# An antibody Fv against an SCP2 domain-containing protein

The surface covered by this antibody Fv lay on an SCP2 domain-containing protein from Actinomycetota. It was made mostly of strands and loops, and it mixed hydrophobic side chains with acidic residues and a group of lysines.

Target: MNKEIFNYLETVTQSLNINNKDNLNKIYLQIISDEDITTINLGNSNIGFENEVDYLIIKMDESTFFNLKDNKKHPEDLMFDEKIKIKGNLDLLK

Starting design: VH: EVQLVQSGAEVKKPGSSVKVSCKASGGEFNTHPYSWVRQAPGQGLEWMGVIDLPKGEENYAQKFQGRVTITADESTSTAYMELSSLRSEDTAVYYCARMFDVGEIAISWGQGTLVTVSS VL: NFMLTQPHSVSESPGKTVTISCTRSSGSINSVRVQWYQQRPGSAPTTVIYEGDDRRSGVPDRFSGSIDSSSNSASLTISGLKTEDEADYYCQSYDSSLKAVVFGGGTKLTVL

Co-folded model of the target and the binder:
Amino acid sequence: MNKEIFNYLETVTQSLNINNKDNLNKIYLQIISDEDITTINLGNSNIGFENEVDYLIIKMDESTFFNLKDNKKHPEDLMFDEKIKIKGNLDLLK
Amino acid sequence: EVQLVQSGAEVKKPGSSVKVSCKASGGEFNTHPYSWVRQAPGQGLEWMGVIDLPKGEENYAQKFQGRVTITADESTSTAYMELSSLRSEDTAVYYCARMFDVGEIAISWGQGTLVTVSS
Amino acid sequence: NFMLTQPHSVSESPGKTVTISCTRSSGSINSVRVQWYQQRPGSAPTTVIYEGDDRRSGVPDRFSGSIDSSSNSASLTISGLKTEDEADYYCQSYDSSLKAVVFGGGTKLTVL
């Protein structure tokens, strides 16, 4: 996984329109790169999925991450194109 | 792509201990948990425990509590599993697995280490 | 602490479809915590399905996973069976109260 991803977590969080900062500790960004899968807690930037019942996982590959970081694609278009997948409690985005 | 290479097969006597190594290469070692899973001849997979390097924690299956110790050496990118007080029923292939998270997918598996316990 | 129950064996002809079940004995099955592994004879396991229905990179789309909450079970479905699919298949989940990984007993798939 490209370690530069950690430099842009806040930027991508903003690009995804995650405005409720209270729920970030329950929201995970999952980056899929070839055979590797890395899950990052958006609240503390730690690697690893904490085993909670109330969570949201946002899945994308590295190229999608950098497209969001560079404002090349809107998140709505990426979700329609299945470049972003979301699992879990969608109410955490509110 | 992360590759896991395990130490070679061992023949042990009952009552002794075995320590199996699992060297990771081609990626970050300390960013993922490492589980140990064994498989007795003709049997299914049995989880033994995990070292969660990101969190600095270990967890063991109740069956092995007190007999198994899982450690890691970050300077050599190597995880270890030591099983003590060996019995004949501990004869199995022992696998290490690099986990996405402690309760999730095993991203990659070592080739397995046969440990034979016989008198 | 729960168990995952799989059939001991299943068989089907090439080109057909097989479904392997994985039933959780207590507590509700959690789709994000269900994985499927394939193990060919003499080899280490490899992952085919993770988080209930996500296919690992390089796994053919004839492999699919599903969850049935009413029967508290997961299923691995393989369509268009090929002889190369002959393997043992394990489901896996996680007991968060015990912090313990749980494997199903395994299913031997024979392609006749």
């Amino acid at each position: 996984m490209n370690k530069e991803i950690f430099n842009y977590l806040e930027t991508v969080t903003q690009s995804l329109n995650i405005n409720n900062k209270d729920n970030l500790n329950k929201i995970y960004l999952q980056i899929i790169s070839d055979e590797d899968i890395t899950t990052i807690n958006l609240g503390n930037s730690n690697i690893g999925f904490e085993n909670e019942v109330d969570y949201l996982i946002i899945k994308m590959d590295e190229s999608t991450f950098f497209n969001l970081k560079d404002n090349k694609k809107h998140p709505e278009d990426l979700m329609f194109d299945e470049k972003i997948k979301i699992k879990g409690n969608l109410d955490l985005l509110k | 792509e992360v590759q896991l290479v395990q130490s070679g097969a061992e023949v042990k006597k009952p009552g002794s201990s075995v320590k199996v190594s699992c060297k990771a290469s081609g990626g970050e070692f300390n960013t993922h948990p490492y589980s140990w899973v064994r498989q007795a001849p003709g049997q299914g997979l049995e989880w033994m425990g995990v070292i969660d390097l990101p969190k600095g924690e270990e967890n063991y299956a109740q069956k092995f509590q007190g007999r198994v110790t899982i450690t890691a050496d970050e300077s050599t990118s190597t995880a270890y599993m030591e099983l003590s007080s060996l019995r004949s029923e501990d004869t199995a292939v022992y696998y290490c697995a690099r986990m996405f998270d402690v309760g999730e997918i095993a991203i990659s598996w070592g080739q397995g280490t046969l440990v034979t316990v016989s008198s | 602490n729960f168990m995952l129950t799989q059939p001991h064996s299943v068989s089907e002809s090439p080109g057909k479809t097989v479904t392997i079940s994985c039933t959780r004995s207590s507590g509700s099955i959690n789709s994000v915590r269900v994985q499927w592994y394939q193990q060919r004879p003499g080899s280490a396991p490899t992952t085919v399905i993770y988080e209930g229905d996500d296919r690992r990179s390089g796994v053919p789309d004839r492999f699919s996973g599903s969850i049935d909450s009413s029967s508290n079970s997961a299923s691995l479905t393989i369509s268009g069976l090929k002889t190369e699919d002959e393997a043992d298949y394990y489901c896996q989940s996680y007991d968060s109260s015990l912090k313990a990984v749980v494997f199903g007993g395994g299913t031997k798939l024979t392609v006749l």

Binder residues carry the prefix H: (heavy chain) or L: (light chain), target residues carry none, and numbering is sequential along each chain. Every structure and every change in binding described here was computed, not measured.

## The strand at I37 and the loop at F49

The first mutant combined H:K55R, H:F100V and L:N30S. H:F100 had rested against Q30, I37, T38 and T39, while H:K55 had only grazed E50, and L:N30 had grazed Y55. Predicted engagement with the target intensified greatly, and all three edits were carried forward. H:R55 hydrogen-bonded to the F49 backbone, H:V100 kept only the I37 contact, and L:S30 had no lasting partner. Elsewhere, H:E104 met F49 and L:R33 bonded to Y55. The new bonds may have helped, but no edit could be credited alone.

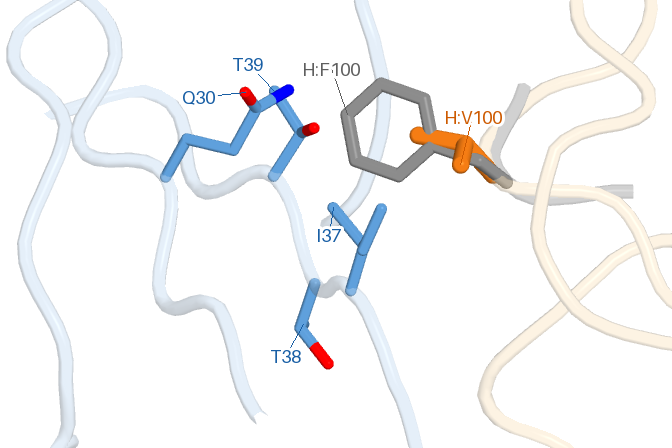
H:F100V is shown beside Q30, I37, T38 and T39, with the old side chain gray, the new one orange and target residues blue. In every panel, a dashed line is a polar contact in that particular model; only those that persist from model to model count as bonds in the text.

H:R98H replaced an arginine that formed a salt bridge with D36. For predicted binding, the edit was harmful, and it was dropped. Histidine scarcely reached D36; being shorter and mostly uncharged, it probably could not sustain the ion pair.

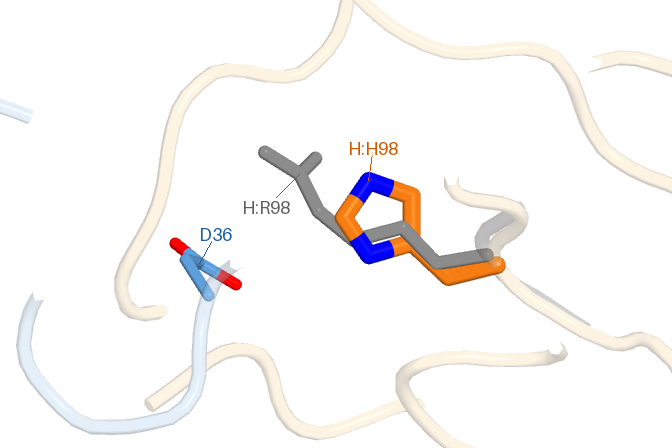
H:R98H is shown with target D36.

H:R55F exchanged the arginine bonded to the F49 backbone. Judged against the best design so far, the modelled hold was looser, so arginine stayed. The binder took a different pose, with H:F55 against K59, K85, I86 and K87. A phenyl ring cannot donate that hydrogen bond, which may have helped to position the Fv.

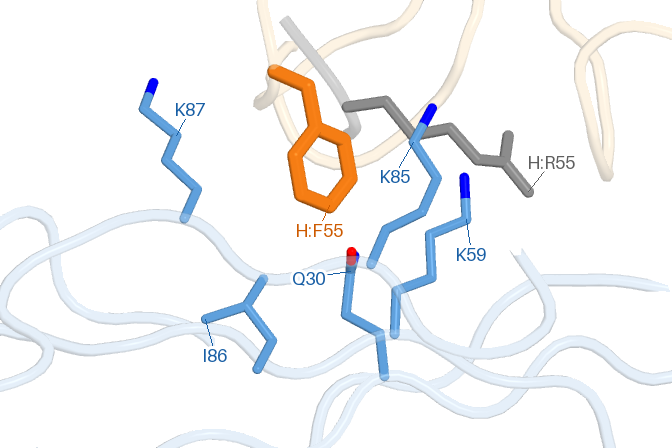
H:R55F is shown near K59, K85, I86 and K87, with the old binder laid onto the new pose.

## CDR-L2 and CDR-H3

L:Y50M and L:D54Q altered a framework tyrosine lying against I37 and an aspartate paired with K59 and K87. In the calculation, the pair hurt binding badly and was discarded. The mutant could not be placed reliably on the target. Loss of the aromatic surface, the negative charge or both may have been responsible.

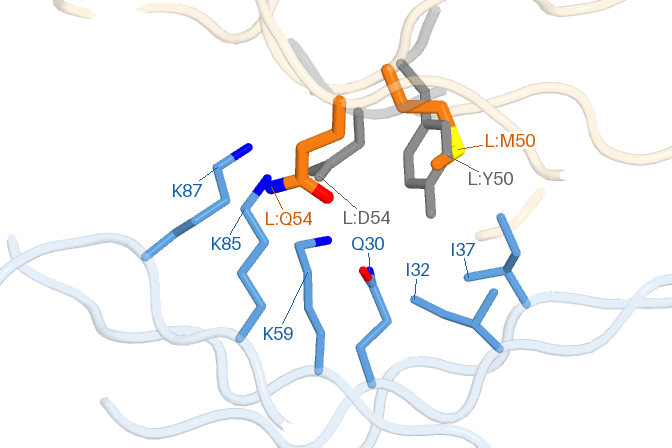
L:Y50M and L:D54Q are shown near I37, K59 and K87, with the mutant laid onto the earlier pose.

H:I105A shortened a residue that had touched I37 at the start but had no stable contact in the best design so far. Computed affinity improved greatly, and the edit was kept. Alanine also had no stable contact, but H:I107 now packed against I37, H:E1 and D34 bonded backbone to backbone, and L:R56 traded backbone bonds with S33 and D34 for one with E35. The benefit seemed indirect: less bulk perhaps let neighbouring residues settle.

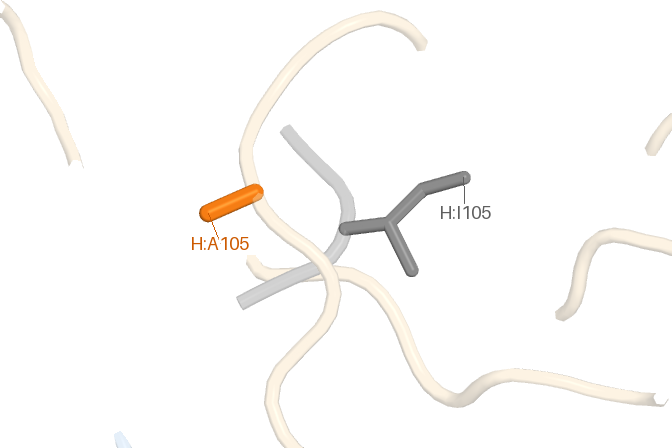
H:I105A is shown with no target residue close enough to draw.

H:R98G, H:D101Q and L:R33L came together. H:R98 had paired with D36, H:D101 had touched G48 and bonded to the F49 backbone, and L:R33 had lain against F49 and bonded to Y55. With these edits in the binder, predicted affinity fell steeply, and none was kept. In a shifted pose, H:G98 had no partner, H:Q101 met I47, L:L33 retained only F49, and H:E28 lost K3. Removing several polar anchors at once probably let the Fv slide.

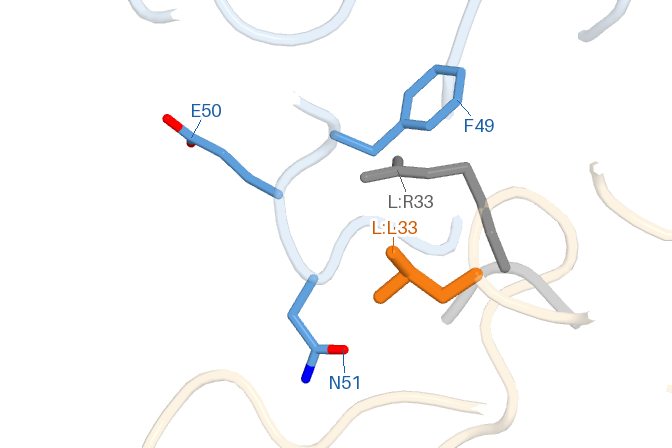
L:R33L is shown near F49, E50 and N51, with the old binder laid onto the new pose.

H:R98I and L:D54N changed the partner of D36 and the aspartate that by then bridged K59, K85 and K87. Predicted engagement faded sharply, and both were dropped. No dependable pose emerged. Neither replacement is charged, so lost salt bridges on both chains were a plausible cause.

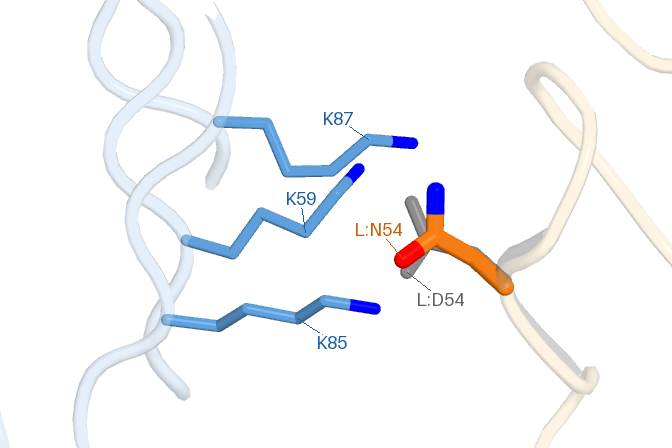
L:D54N is shown with K59, K85 and K87, with the mutant laid onto the earlier pose.

The next mutant carried L:R33F, L:D54Q and L:S96N. L:R33 had contacted F49 and Y55, L:D54 had paired with the lysines, and L:S96 had hydrogen-bonded to E52. For modelled binding, the combination was very harmful and was set aside. Its placement was too uncertain to assign contacts. Neutralising L:D54 again accompanied a large loss, suggesting that the charge mattered, although other edits were present each time.

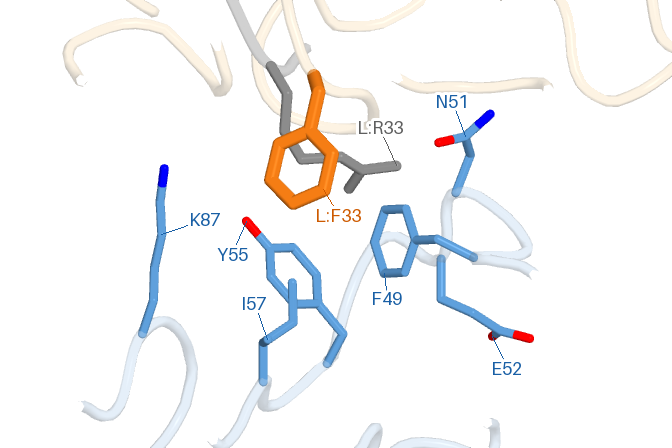
L:R33F is shown with nearby target residues, including F49, E52 and Y55.

## Around D36 and I37

H:I107A trimmed a side chain packed against D36 and I37. Compared with the best design so far, the predicted hold was much looser, so isoleucine stayed. Alanine merely brushed E35 and D36, and H:H32 lost its contact with T38. A methyl group was probably too small to cover hydrophobic I37.

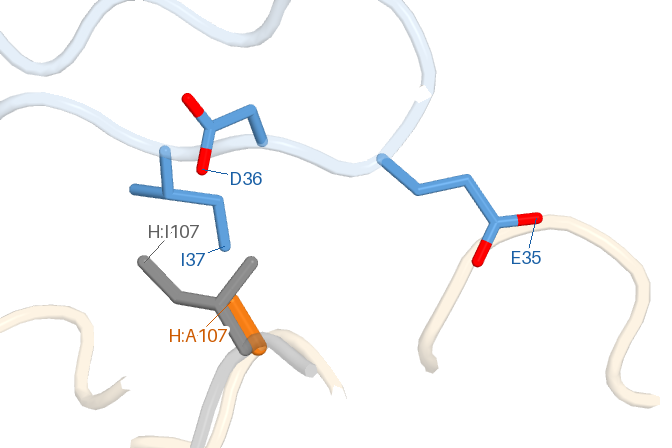
H:I107A is shown with E35, D36 and I37.

H:H32Q replaced a histidine that bonded to the I37 backbone and leaned on T38. The edit hurt computed binding and was not retained. Glutamine made only glancing contact with I37 and I47, and backbone bonds to D34 and E35 were lost elsewhere. Glutamine can also donate hydrogen bonds, so the rigid ring may have mattered by holding its donor in place.

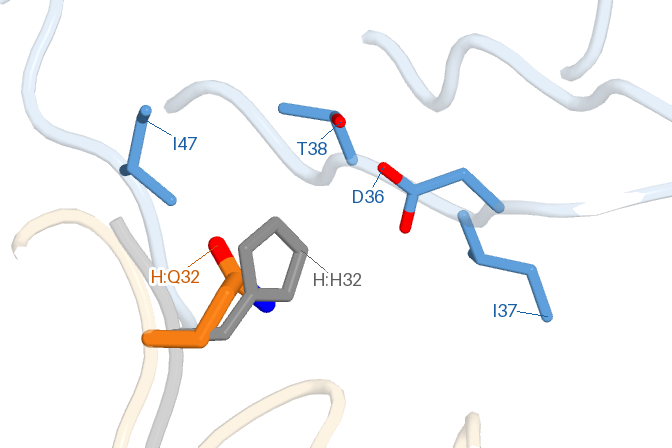
H:H32Q is shown with D36, I37, T38 and I47.

## The stretch from I47 to Y55

H:R55K and L:S31F changed the arginine bonded to the F49 backbone and a serine just within reach of E52. Computed affinity declined steeply, and both edits were discarded. Lysine only skimmed I47, G48 and F49, while phenylalanine gained no closer contact with E52. Arginine's longer reach and broad guanidinium group may suit this backbone better, though the two effects were not separated.

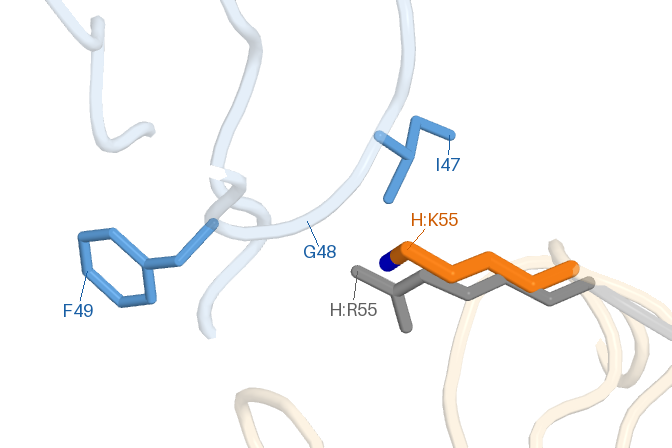
H:R55K is shown with I47, G48 and F49.

H:E104H and L:V32G replaced a glutamate lying against F49 and a valine with no lasting contact. With this pair in the binder, predicted affinity rose, and both edits were carried forward. Histidine stayed against F49 and glycine lightly touched Y55, while H:D101 took over packing on F49 from L:R33. A mostly neutral ring may suit phenylalanine better than a carboxylate does, but glycine could equally have relaxed its own loop.

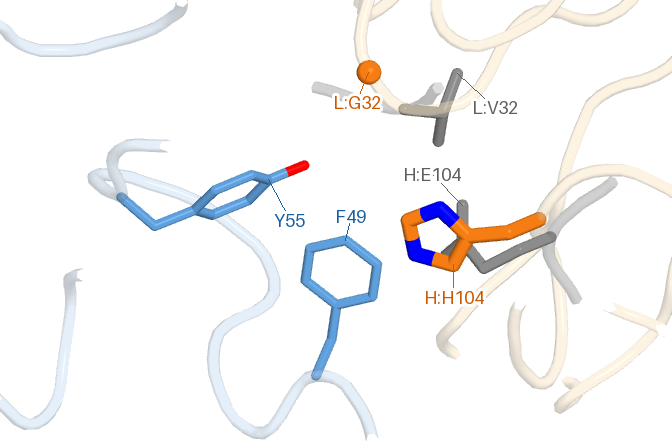
H:E104H and L:V32G are shown with F49 and Y55.

H:E28T, H:D101Y and H:H104T followed. H:E28 had formed a salt bridge with K3, in a target helix; the other two had packed against F49, with H:D101 also bonding to its backbone. Modelled engagement faded greatly, and the edits were dropped. H:T28 hardly reached K3, H:T104 had no stable contact, and H:Y101 kept only the packing. H:R55 also left the F49 backbone for E50, so lost backbone bonds may explain part of the cost.

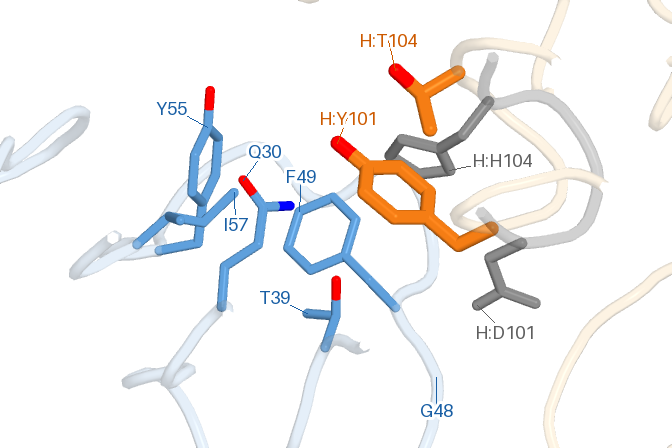
H:D101Y and H:H104T are shown with target residues including G48, F49 and Y55.

## The charges at D36, K85, K87 and E52

H:R98K and L:D53R altered the arginine paired with D36 and an aspartate paired with K85 and K87. For predicted binding, the edits were very harmful, and neither was kept. The model gave no trustworthy pose. Arginine facing the lysines probably caused repulsion, though lysine may also have been a poor substitute opposite D36.

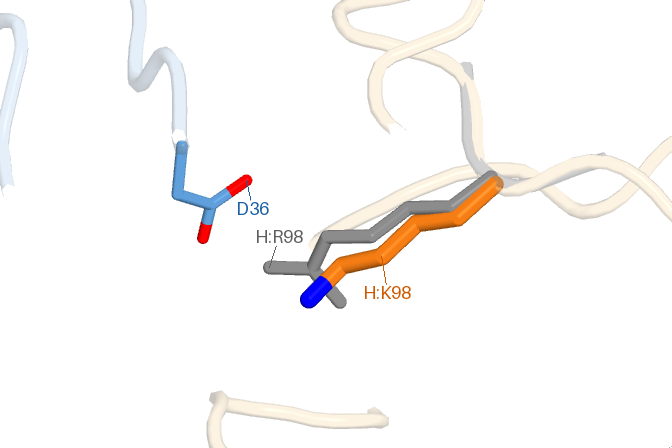
H:R98K is shown with D36, with the mutant laid onto the earlier pose.

L:S96D changed the serine hydrogen-bonded to E52. Judged against the best design so far, the expected hold was neither firmer nor looser, and serine remained. Aspartate made no lasting contact, which suggested that the bond to E52 contributed little.

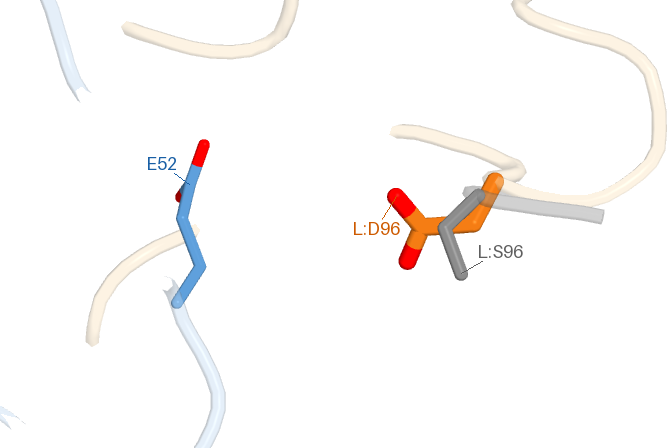
L:S96D is shown with target E52.

## CDR-H3 over I37

H:R55K, H:H104L and H:I107F changed residues that had met the F49 backbone, F49 itself and I37, respectively. In the calculation, they hurt binding severely and were set aside. Leucine and phenylalanine kept their predecessors' partners, but lysine lost the backbone bond, and H:E1 let go of D34. Those missing bonds, or crowding by the new ring, may have been responsible.

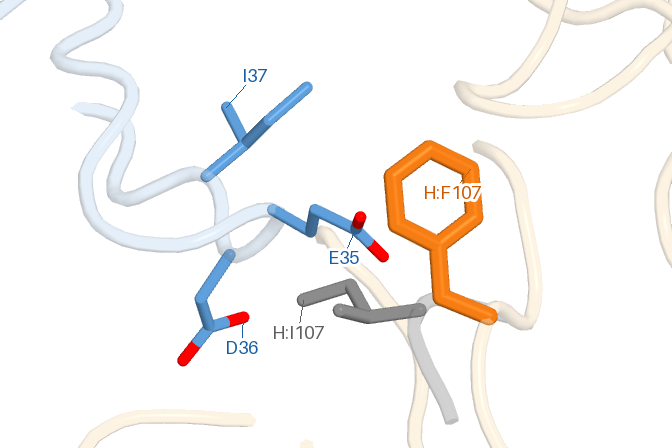
H:I107F is shown with E35, D36 and I37.

H:V100N and H:I107F replaced two aliphatic side chains resting on I37. Computed affinity declined sharply, and neither edit was retained. Both new residues still touched I37, but H:E1 again lost D34, and L:D53 lost K85. Contact alone seemed insufficient: a polar amide, a bulky ring or both may have fitted this patch poorly.

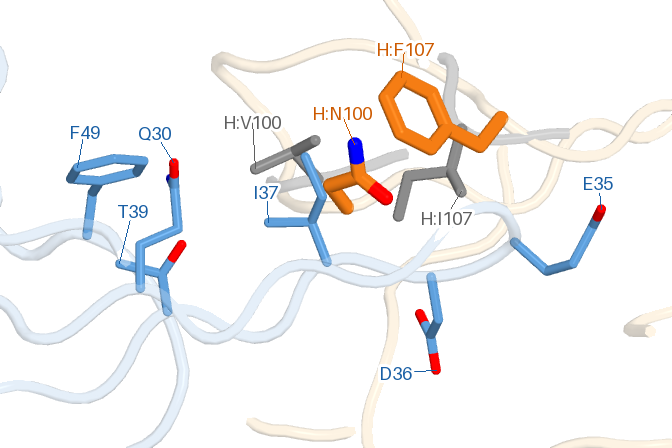
H:V100N and H:I107F are shown with target residues including D36, I37 and T39.

H:I107R put arginine in place of the isoleucine covering I37. With this edit, predicted affinity fell a long way, and isoleucine stayed. No reliable pose was found. Despite the acidic residues nearby, a long, charged side chain probably could not replace compact hydrophobic packing.

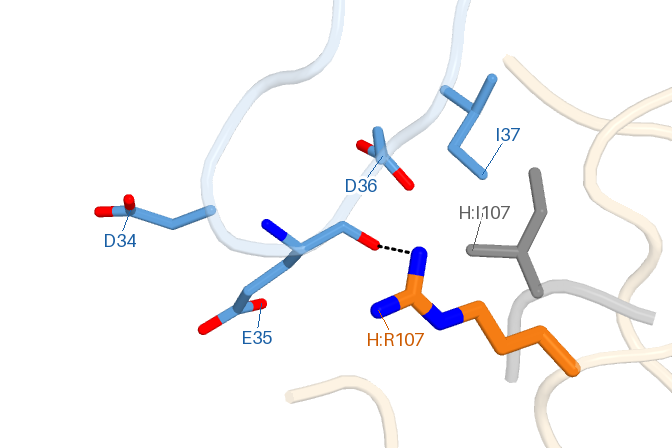
H:I107R is shown with D34, E35, D36 and I37, with the mutant laid onto the earlier pose.

## The whole interface

The best design overall carried H:K55R, H:F100V, H:E104H, H:I105A, L:N30S and L:V32G. It was predicted to bind far better than the start, with a confidently modelled interface.

Final design: VH: EVQLVQSGAEVKKPGSSVKVSCKASGGEFNTHPYSWVRQAPGQGLEWMGVIDLPRGEENYAQKFQGRVTITADESTSTAYMELSSLRSEDTAVYYCARMVDVGHAAISWGQGTLVTVSS VL: NFMLTQPHSVSESPGKTVTISCTRSSGSISSGRVQWYQQRPGSAPTTVIYEGDDRRSGVPDRFSGSIDSSSNSASLTISGLKTEDEADYYCQSYDSSLKAVVFGGGTKLTVL

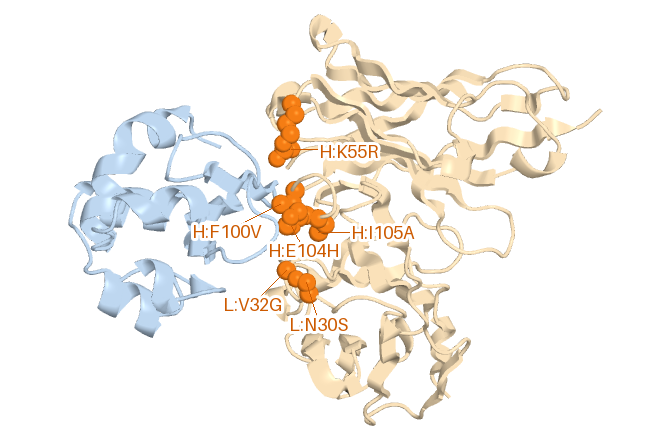
The final complex is shown with the target pale blue, the binder pale orange and side chains that differ from the start as orange spheres.

The predictions favored hydrophobic cover for I37, surrounded by polar anchors. Single edits supported isoleucine at H:107 over I37, arginine at H:98 opposite D36, histidine at H:32 for the I37 backbone and arginine at H:55 for the F49 backbone. They also favored a small alanine at H:105, out of direct contact, while L:96 tolerated aspartate.

Evidence from combined edits was less specific. It pointed to acidic L:D53 and L:D54 facing the K59, K85 and K87 cluster, to compact H:V100 and aromatic L:Y50 on I37, and to H:D101 and H:H104 beside F49. The predictions argued against neutralising or reversing the charges that face the lysines, giving up backbone hydrogen bonds, and placing a tiny, charged or probably aromatic side chain at H:107.